# Editing a nanobody against a Mycobacteriaceae oxidoreductase

Target, a Mycobacteriaceae oxidoreductase (possibly one domain of it): MSDSQSDPTSDDPIDDVAPGDIIVVDRGDGDRPYKVVHKASSDAGFLVTFEDDDAETFQLDLAAGTCVTRSLESKWESAQSPTPHSDGTASD

Starting nanobody and first baseline, numbered sequentially: DVQLQASGGGSVQAGGSLRLSCVASQNISSFLDMGWYRQVPGSQRERVALIVGDFLDYAGSVEGRFTISRDNAKNSIYLQMNNLKPEDSAVYYCRANSDGAYWGQGTQVTVSS

Folding the sequences together gives this model.
């Protein structure tokens, strides 16, 4: 994981995730990135609505403190704060 | 098993309005989300509008022109479509998410210039 140029990620508690974040989740067919659309409180923590590549939504009920893998490369600020790797893939 | 029935499609001239309705066979307050999707033959299906609880979200191409709403007493959601354009022509589907995805039958919207 740690040395790929195309996958800056962090492990964060779901408590810190916000709409717009990209979360890597395995729904039974391997790890895939999904966009967070909405996060609401639930009995066990949070009911999080995700959107897949086909624009279909689904929800996961995630306990507070659950660590998830957040992709950092497709966050809004990637266009305004280039990665330290000097976006060398621009040619790329 | 959830059944969804979409209606309200039709033909209208550009600049016109239509209101789509989608009636569910059970209490929609139990659904995790509901929304409207559209598809032109040969193209990928596009999400147009979404309701999650009190949160509403729209595709950028329709924001400001379309409004999704919900009436729990009638087990229905609606899509008010104003200032319609020819590119809005498509089959529109309602979708509900509960223990899985459920889709209504499509309703055709045709906007002529």
């Amino acid at each position: 994981m740690s040395d790929s140029q195309s996958d800056p990620t962090s492990d964060d508690p779901i408590d810190d995730v916000a709409p717009g974040d990209i979360i890597v989740v395995d729904r039974g067919d391997g790890d895939r990135p999904y966009k967070v659309v909405h996060k609401a409180s639930s009995d066990a923590g949070f009911l999080v609505t995700f959107e897949d590549d086909d624009a279909e939504t689904f929800q996961l009920d995630l306990a507070a403190g659950t660590c998830v893998t957040r992709s950092l490369e497709s966050k809004w600020e990637s266009a305004q704060s280039p990665t330290p790797h000097s976006d060398g893939t621009a040619s790329d | 098993d959830v059944q969804l029935q979409a209606s309200g499609g039709g033909s209208v001239q550009a600049g016109g309005s239509l209101r789509l309705s989608c009636v569910a066979s059970q209490n929609i307050s139990s659904f995790l989300d509901m929304g409207w999707y559209r598809q032109v033959p040969g193209s990928q299906r596009e999400r147009v509008a979404l309701i999650v609880g009190d949160f509403l979200d729209y595709a950028g191409s329709v924001e400001g022109r379309f409004t999704i709403s919900r009436d729990n007493a009638k087990n229905s959601i609606y899509l008010q479509m104003n200032n319609l354009k020819p590119e809005d022509s498509a089959v529109y589907y309602c979708r509900a998410n509960s223990d899985g995805a459920y889709w209504g039958q499509g309703t055709q919207v045709t906007v002529s210039s």

Every structure and effect described here comes from a computed prediction, not a measurement.

## Mutant 1

Problem: What is the predicted verdict on the binder edits Val52 to Ile and Asn97 to Thr?

Solution: Strongly detrimental. In the baseline, Val52 in CDR2 rests against target His38, while Asn97 in CDR3 hydrogen-bonds to target Gln59 and the backbone of target Thr57. The mutant has no reliable placement, so its contacts are unknown. Neither edit can be singled out, and neither is kept.

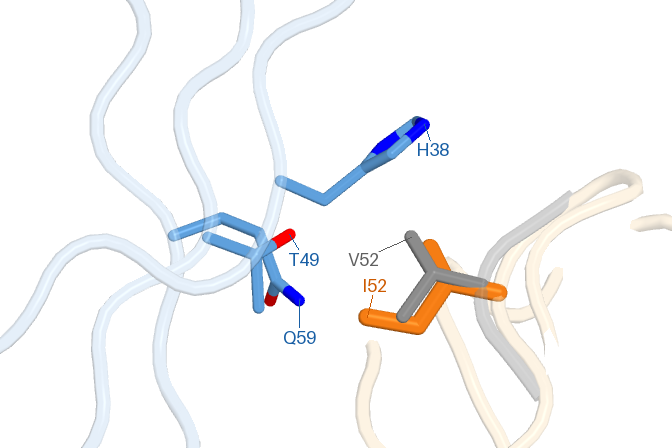
Val52 to Ile near target His38, Thr49 and Gln59, with the old side chain gray, the new one orange and target residues blue. Throughout, dashed lines are the polar contacts of just the one model drawn; only those that persist from model to model count as bonds in the text.

## Mutant 2

Problem: Are Asn97 to Thr and Ser98 to Asp together neutral for predicted binding?

Solution: No, they are very detrimental. Asn97 bonds to the target, whereas its CDR3 neighbor Ser98 has no lasting contact. Aspartate adds negative charge near an acidic target, but with the complex unresolved, its role is unclear. The baseline stands.

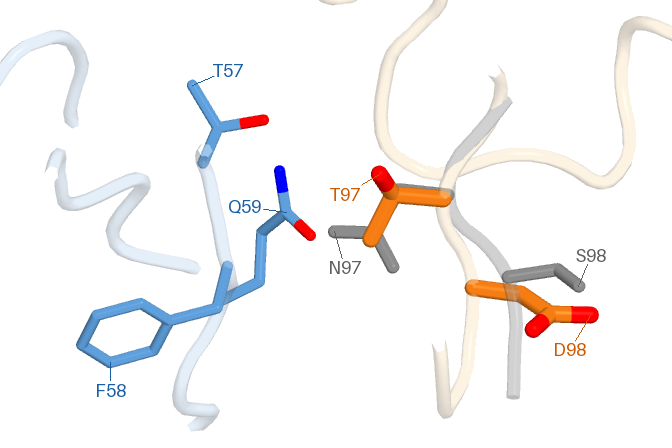
Asn97 to Thr and Ser98 to Asp, with target Thr57, Phe58 and Gln59.

## Mutant 3

Problem: With Arg95 to Leu and Asn97 to Thr, is predicted binding stronger or weaker?

Solution: Much weaker. Arg95 in CDR3 lies against target Glu56, forms a salt bridge with it, and hydrogen-bonds to target Thr57, backbone included. Leucine offers neither charge nor side-chain hydrogen bonds, although position 97 changes too. No dependable complex emerges, and the pair is dropped.

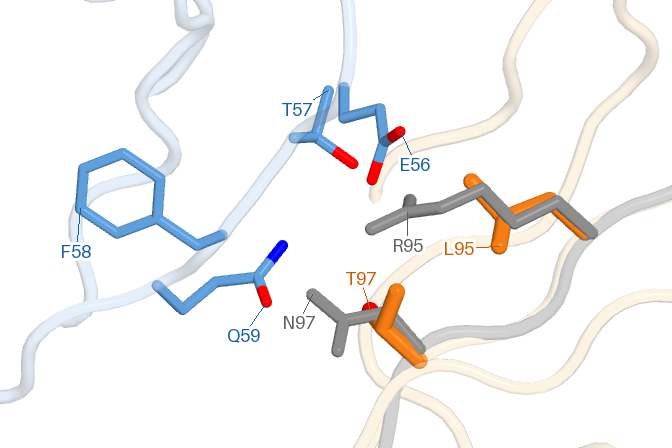
Arg95 to Leu and Asn97 to Thr, with target Glu56, Thr57, Phe58 and Gln59.

## Mutant 4

Problem: Do Val52 to Lys and Phe55 to Trp hurt predicted binding?

Solution: Yes, badly. The original CDR2 residues form a hydrophobic surface against target His38. Lysine brings charge and tryptophan extra bulk, either of which might spoil that fit. The mutant's position is uncertain, and the baseline stays.

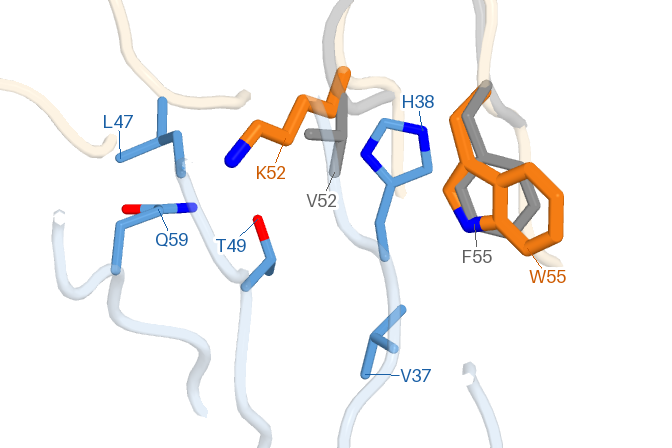
Val52 to Lys and Phe55 to Trp, with target Val37, His38, Leu47, Thr49 and Gln59.

## Mutant 5

Problem: What is the predicted verdict on Asn97 to Thr alone?

Solution: Strongly detrimental, so it is not kept. Threonine is shorter and branched, and may not reproduce asparagine's bonds to target Thr57 and Gln59, but without a trustworthy structure the cause is open. Since this edit alone upsets the starting design, mutants 1 to 3 say little about their other edits.

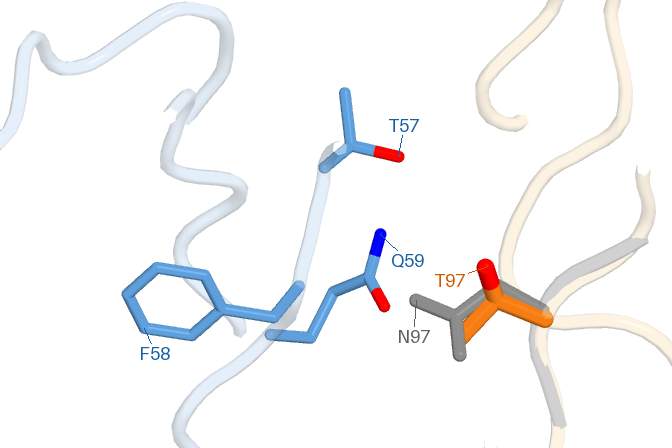
Asn97 to Thr beside target Thr57, Phe58 and Gln59.

## Mutant 6

Problem: Is combining Leu32 to Val with Leu50 to Gln neutral for predicted binding?

Solution: No, it is very detrimental. Leu32 in CDR1 leans on target Gln59, and Leu50 in CDR2 on target Thr57. Valine has less reach and glutamine is polar, so either could weaken the packing. The mutant finds no settled position and is discarded.

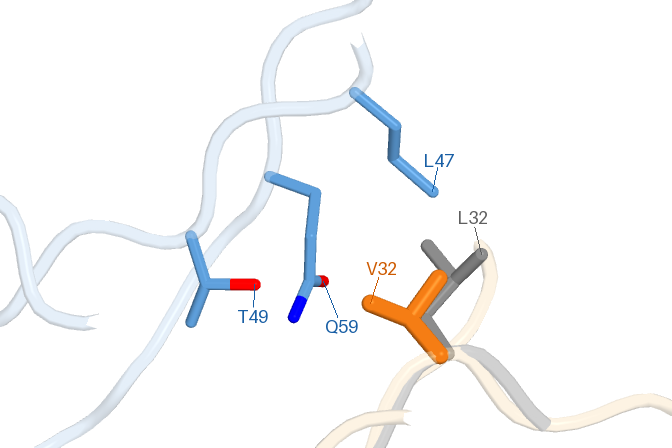
Leu32 to Val near target Leu47, Thr49 and Gln59.

## Mutant 7

Problem: Do Asp33 to Glu and Arg95 to Ser make predicted binding stronger or weaker?

Solution: Much weaker. Asp33 in CDR1 hydrogen-bonds to target Thr57 and Gln59. Glutamate keeps its charge but may overshoot those partners, while serine cannot replace the salt bridge from Arg95 to target Glu56. The modelled complex is unreliable, and both edits are dropped.

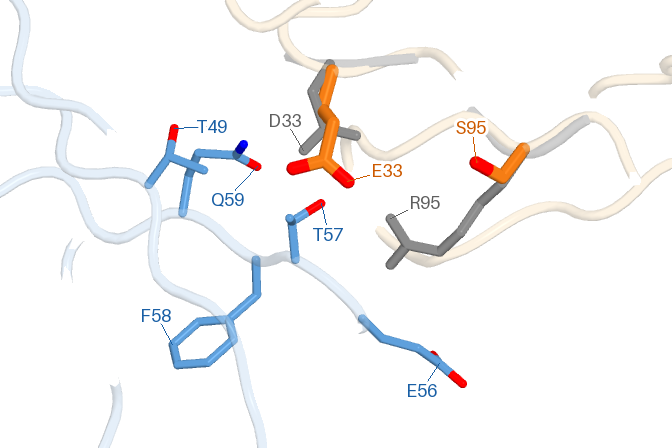
Asp33 to Glu and Arg95 to Ser, with target Thr49, Glu56, Thr57, Phe58 and Gln59.

## Mutant 8

Problem: Does Leu32 to Tyr hurt predicted binding?

Solution: Yes, severely. Leucine sits against target Gln59, but the tyrosine mutant cannot be placed with confidence. This single edit suggests that a large, rigid ring suits the spot less well than a medium aliphatic chain. Leu32 stays.

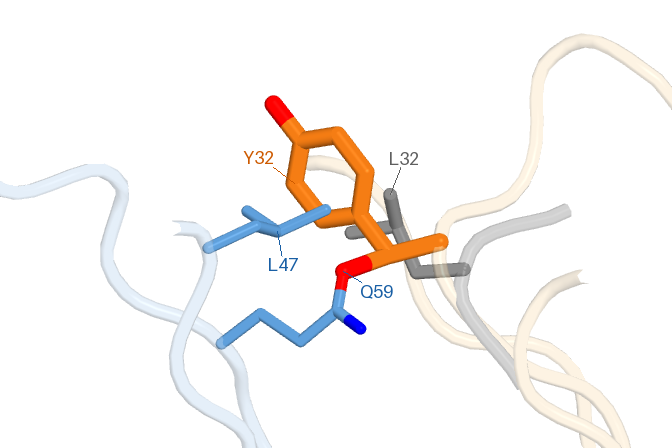
Leu32 to Tyr beside target Leu47 and Gln59.

## Mutant 9

Problem: What is the predicted verdict on Val52 to Ser with Asn97 to Arg?

Solution: Strongly detrimental. Serine offers less hydrophobic surface to target His38, and arginine may be too long for asparagine's place by target Thr57 and Gln59. No clear binding arrangement appears to distinguish these possibilities. The baseline is unchanged.

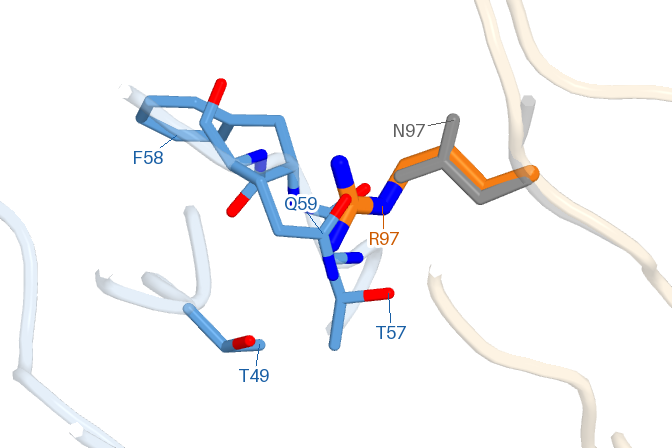
Asn97 to Arg near target Thr49, Thr57, Phe58 and Gln59.

## Mutant 10

Problem: Are Val52 to Gln and Arg95 to Ser jointly neutral for predicted binding?

Solution: No, they are very detrimental. Glutamine makes the contact with target His38 polar, and serine removes the positive charge facing target Glu56. Either could explain why the mutant has no convincing fit. Neither is carried forward.

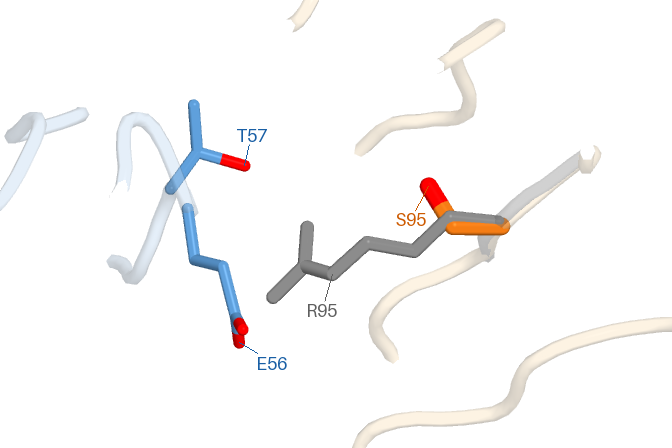
Arg95 to Ser beside target Glu56 and Thr57.

## Mutant 11

Problem: After Leu50 to Ile and Phe55 to Met, is predicted binding stronger or weaker?

Solution: Much weaker. Both positions stay hydrophobic, but isoleucine shifts the branch facing target Thr57, and methionine removes the ring against target His38. Shape probably matters at one or both, though the new contacts cannot be determined. The baseline holds.

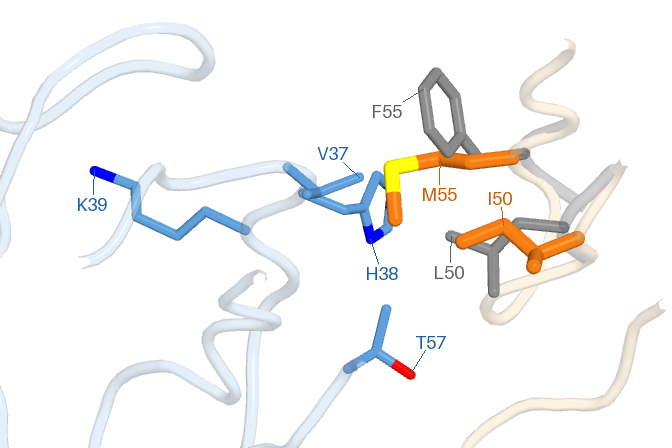
Leu50 to Ile and Phe55 to Met, with target Val37, His38, Lys39 and Thr57.

## Mutant 12

Problem: Do Asp33 to Thr and Leu50 to Tyr hurt predicted binding?

Solution: Yes, greatly. Both original residues meet target Thr57, and Asp33 also bonds to target Gln59. Threonine lacks the carboxylate, and tyrosine may crowd the site. The complex is left undefined, and the pair is set aside.

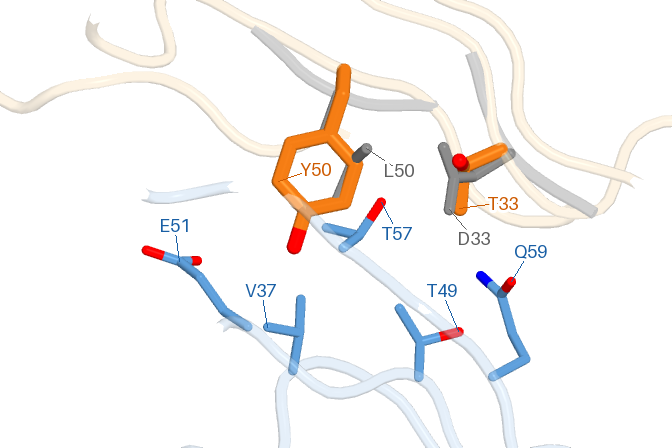
Asp33 to Thr and Leu50 to Tyr, with target Val37, Thr49, Glu51, Thr57 and Gln59.

## Mutant 13

Problem: What is the predicted verdict on Val52 to Ile with Gly53 to Glu?

Solution: Strongly beneficial. Ile52 keeps valine's contact with target His38 and also reaches target Thr49, plausibly through its extra carbon. Elsewhere, the binder's framework Arg47 gains a hydrogen bond to the backbone of target Ala55. Position 53 has no persistent target contact before or after, although replacing flexible glycine could steady CDR2. The credit cannot be divided here, and both edits enter the new baseline.

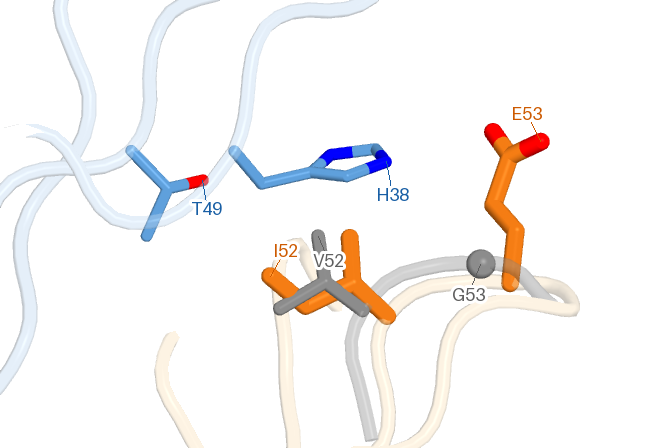
Val52 to Ile and Gly53 to Glu, with target His38 and Thr49.

## Mutant 14

Problem: Is Phe55 to Ile neutral for predicted binding?

Solution: No, it is very detrimental. Phe55 lies against target His38, and with isoleucine the binder has no well-defined position. A flat aromatic ring probably fits this histidine better than a branched chain does. The baseline remains mutant 13.

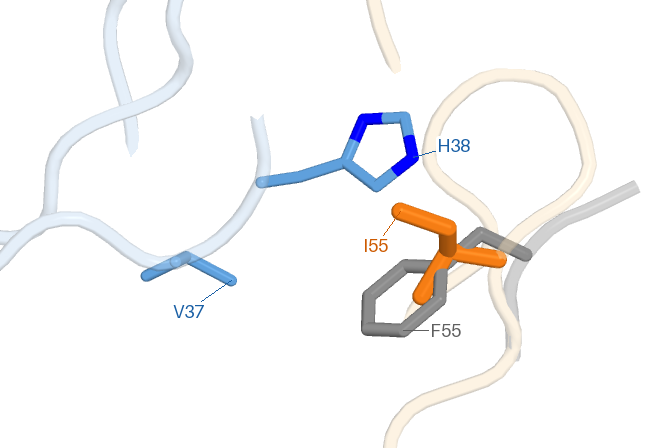
Phe55 to Ile near target Val37 and His38.

## Mutant 15

Problem: Do Leu32 to Asn and Asn97 to Gly leave predicted binding stronger or weaker?

Solution: Much weaker. Both original residues touch target Gln59. Asparagine makes position 32 polar, while glycine removes the hydrogen-bonding side chain at 97 and may loosen CDR3. No credible structure separates these effects, and both edits are dropped.

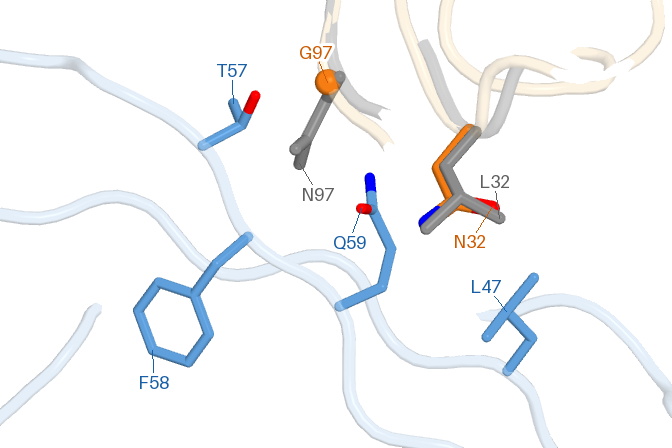
Leu32 to Asn and Asn97 to Gly, with target Leu47, Thr57, Phe58 and Gln59.

## Mutant 16

Problem: Does Asn97 to Thr hurt the current baseline's predicted binding?

Solution: No, it helps, and it is kept. Thr97 retains the hydrogen bond to target Gln59 but gives up the one to the backbone of target Thr57, so the contacts do not explain the gain. The same edit was very harmful in mutant 5; perhaps the revised CDR2 now anchors the binder well enough to accommodate it.

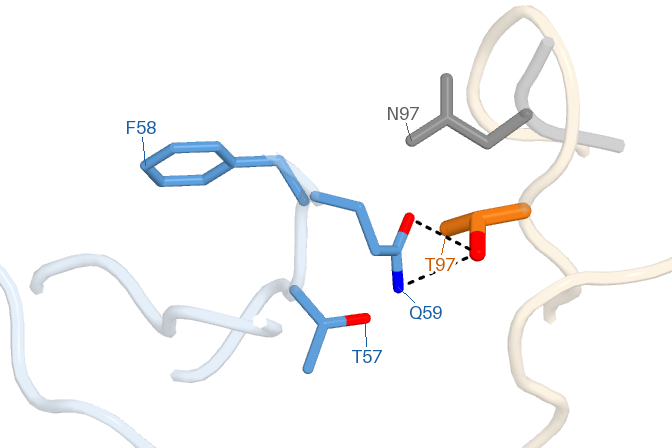
Asn97 to Thr with target Thr57, Phe58 and Gln59.

## What the target wants from a binder

The best design is mutant 16, which carries Val52 to Ile, Gly53 to Glu and Asn97 to Thr: DVQLQASGGGSVQAGGSLRLSCVASQNISSFLDMGWYRQVPGSQRERVALIIEDFLDYAGSVEGRFTISRDNAKNSIYLQMNNLKPEDSAVYYCRATSDGAYWGQGTQVTVSS

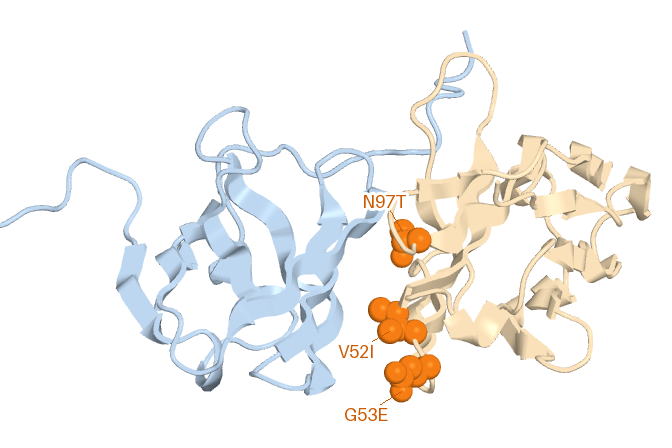
The whole final complex, with the target pale blue, the binder pale orange and side chains that differ from the start as orange spheres.

Its interface is confidently modelled, and its predicted binding is far better than the start's. It differs from mutant 1 only by Glu53, so that residue matters in this combination despite making no steady target contact.

The predictions favor polar partners along the target strand from Ala55 to Gln59. Binder Asp33 hydrogen-bonds to target Thr57 and Gln59, Arg95 bonds to Thr57 and rests on Glu56, and Thr97 bonds to Gln59. Threonine is favored at 97 only in the revised CDR2 background.

They also favor closely fitted hydrophobic side chains: binder Leu32 against target Gln59, Leu50 against Thr57, Ile52 against His38 and Thr49, and aromatic Phe55 against His38.

The unedited framework supplies positive charge for the target's acidic residues, with binder Arg45 pairing with Glu56 and Arg47 with Glu51. Binder Tyr37 and Arg47 bond to the backbone of target Ala55, while Tyr37 and Trp103 lie against target Glu56.

The clearest edits to avoid are Leu32 to Tyr and Phe55 to Ile, each predicted to be very harmful alone. Replacing Asp33, Leu50 or Arg95, or making position 52 polar, also looks unfavorable, though that evidence comes only from paired edits.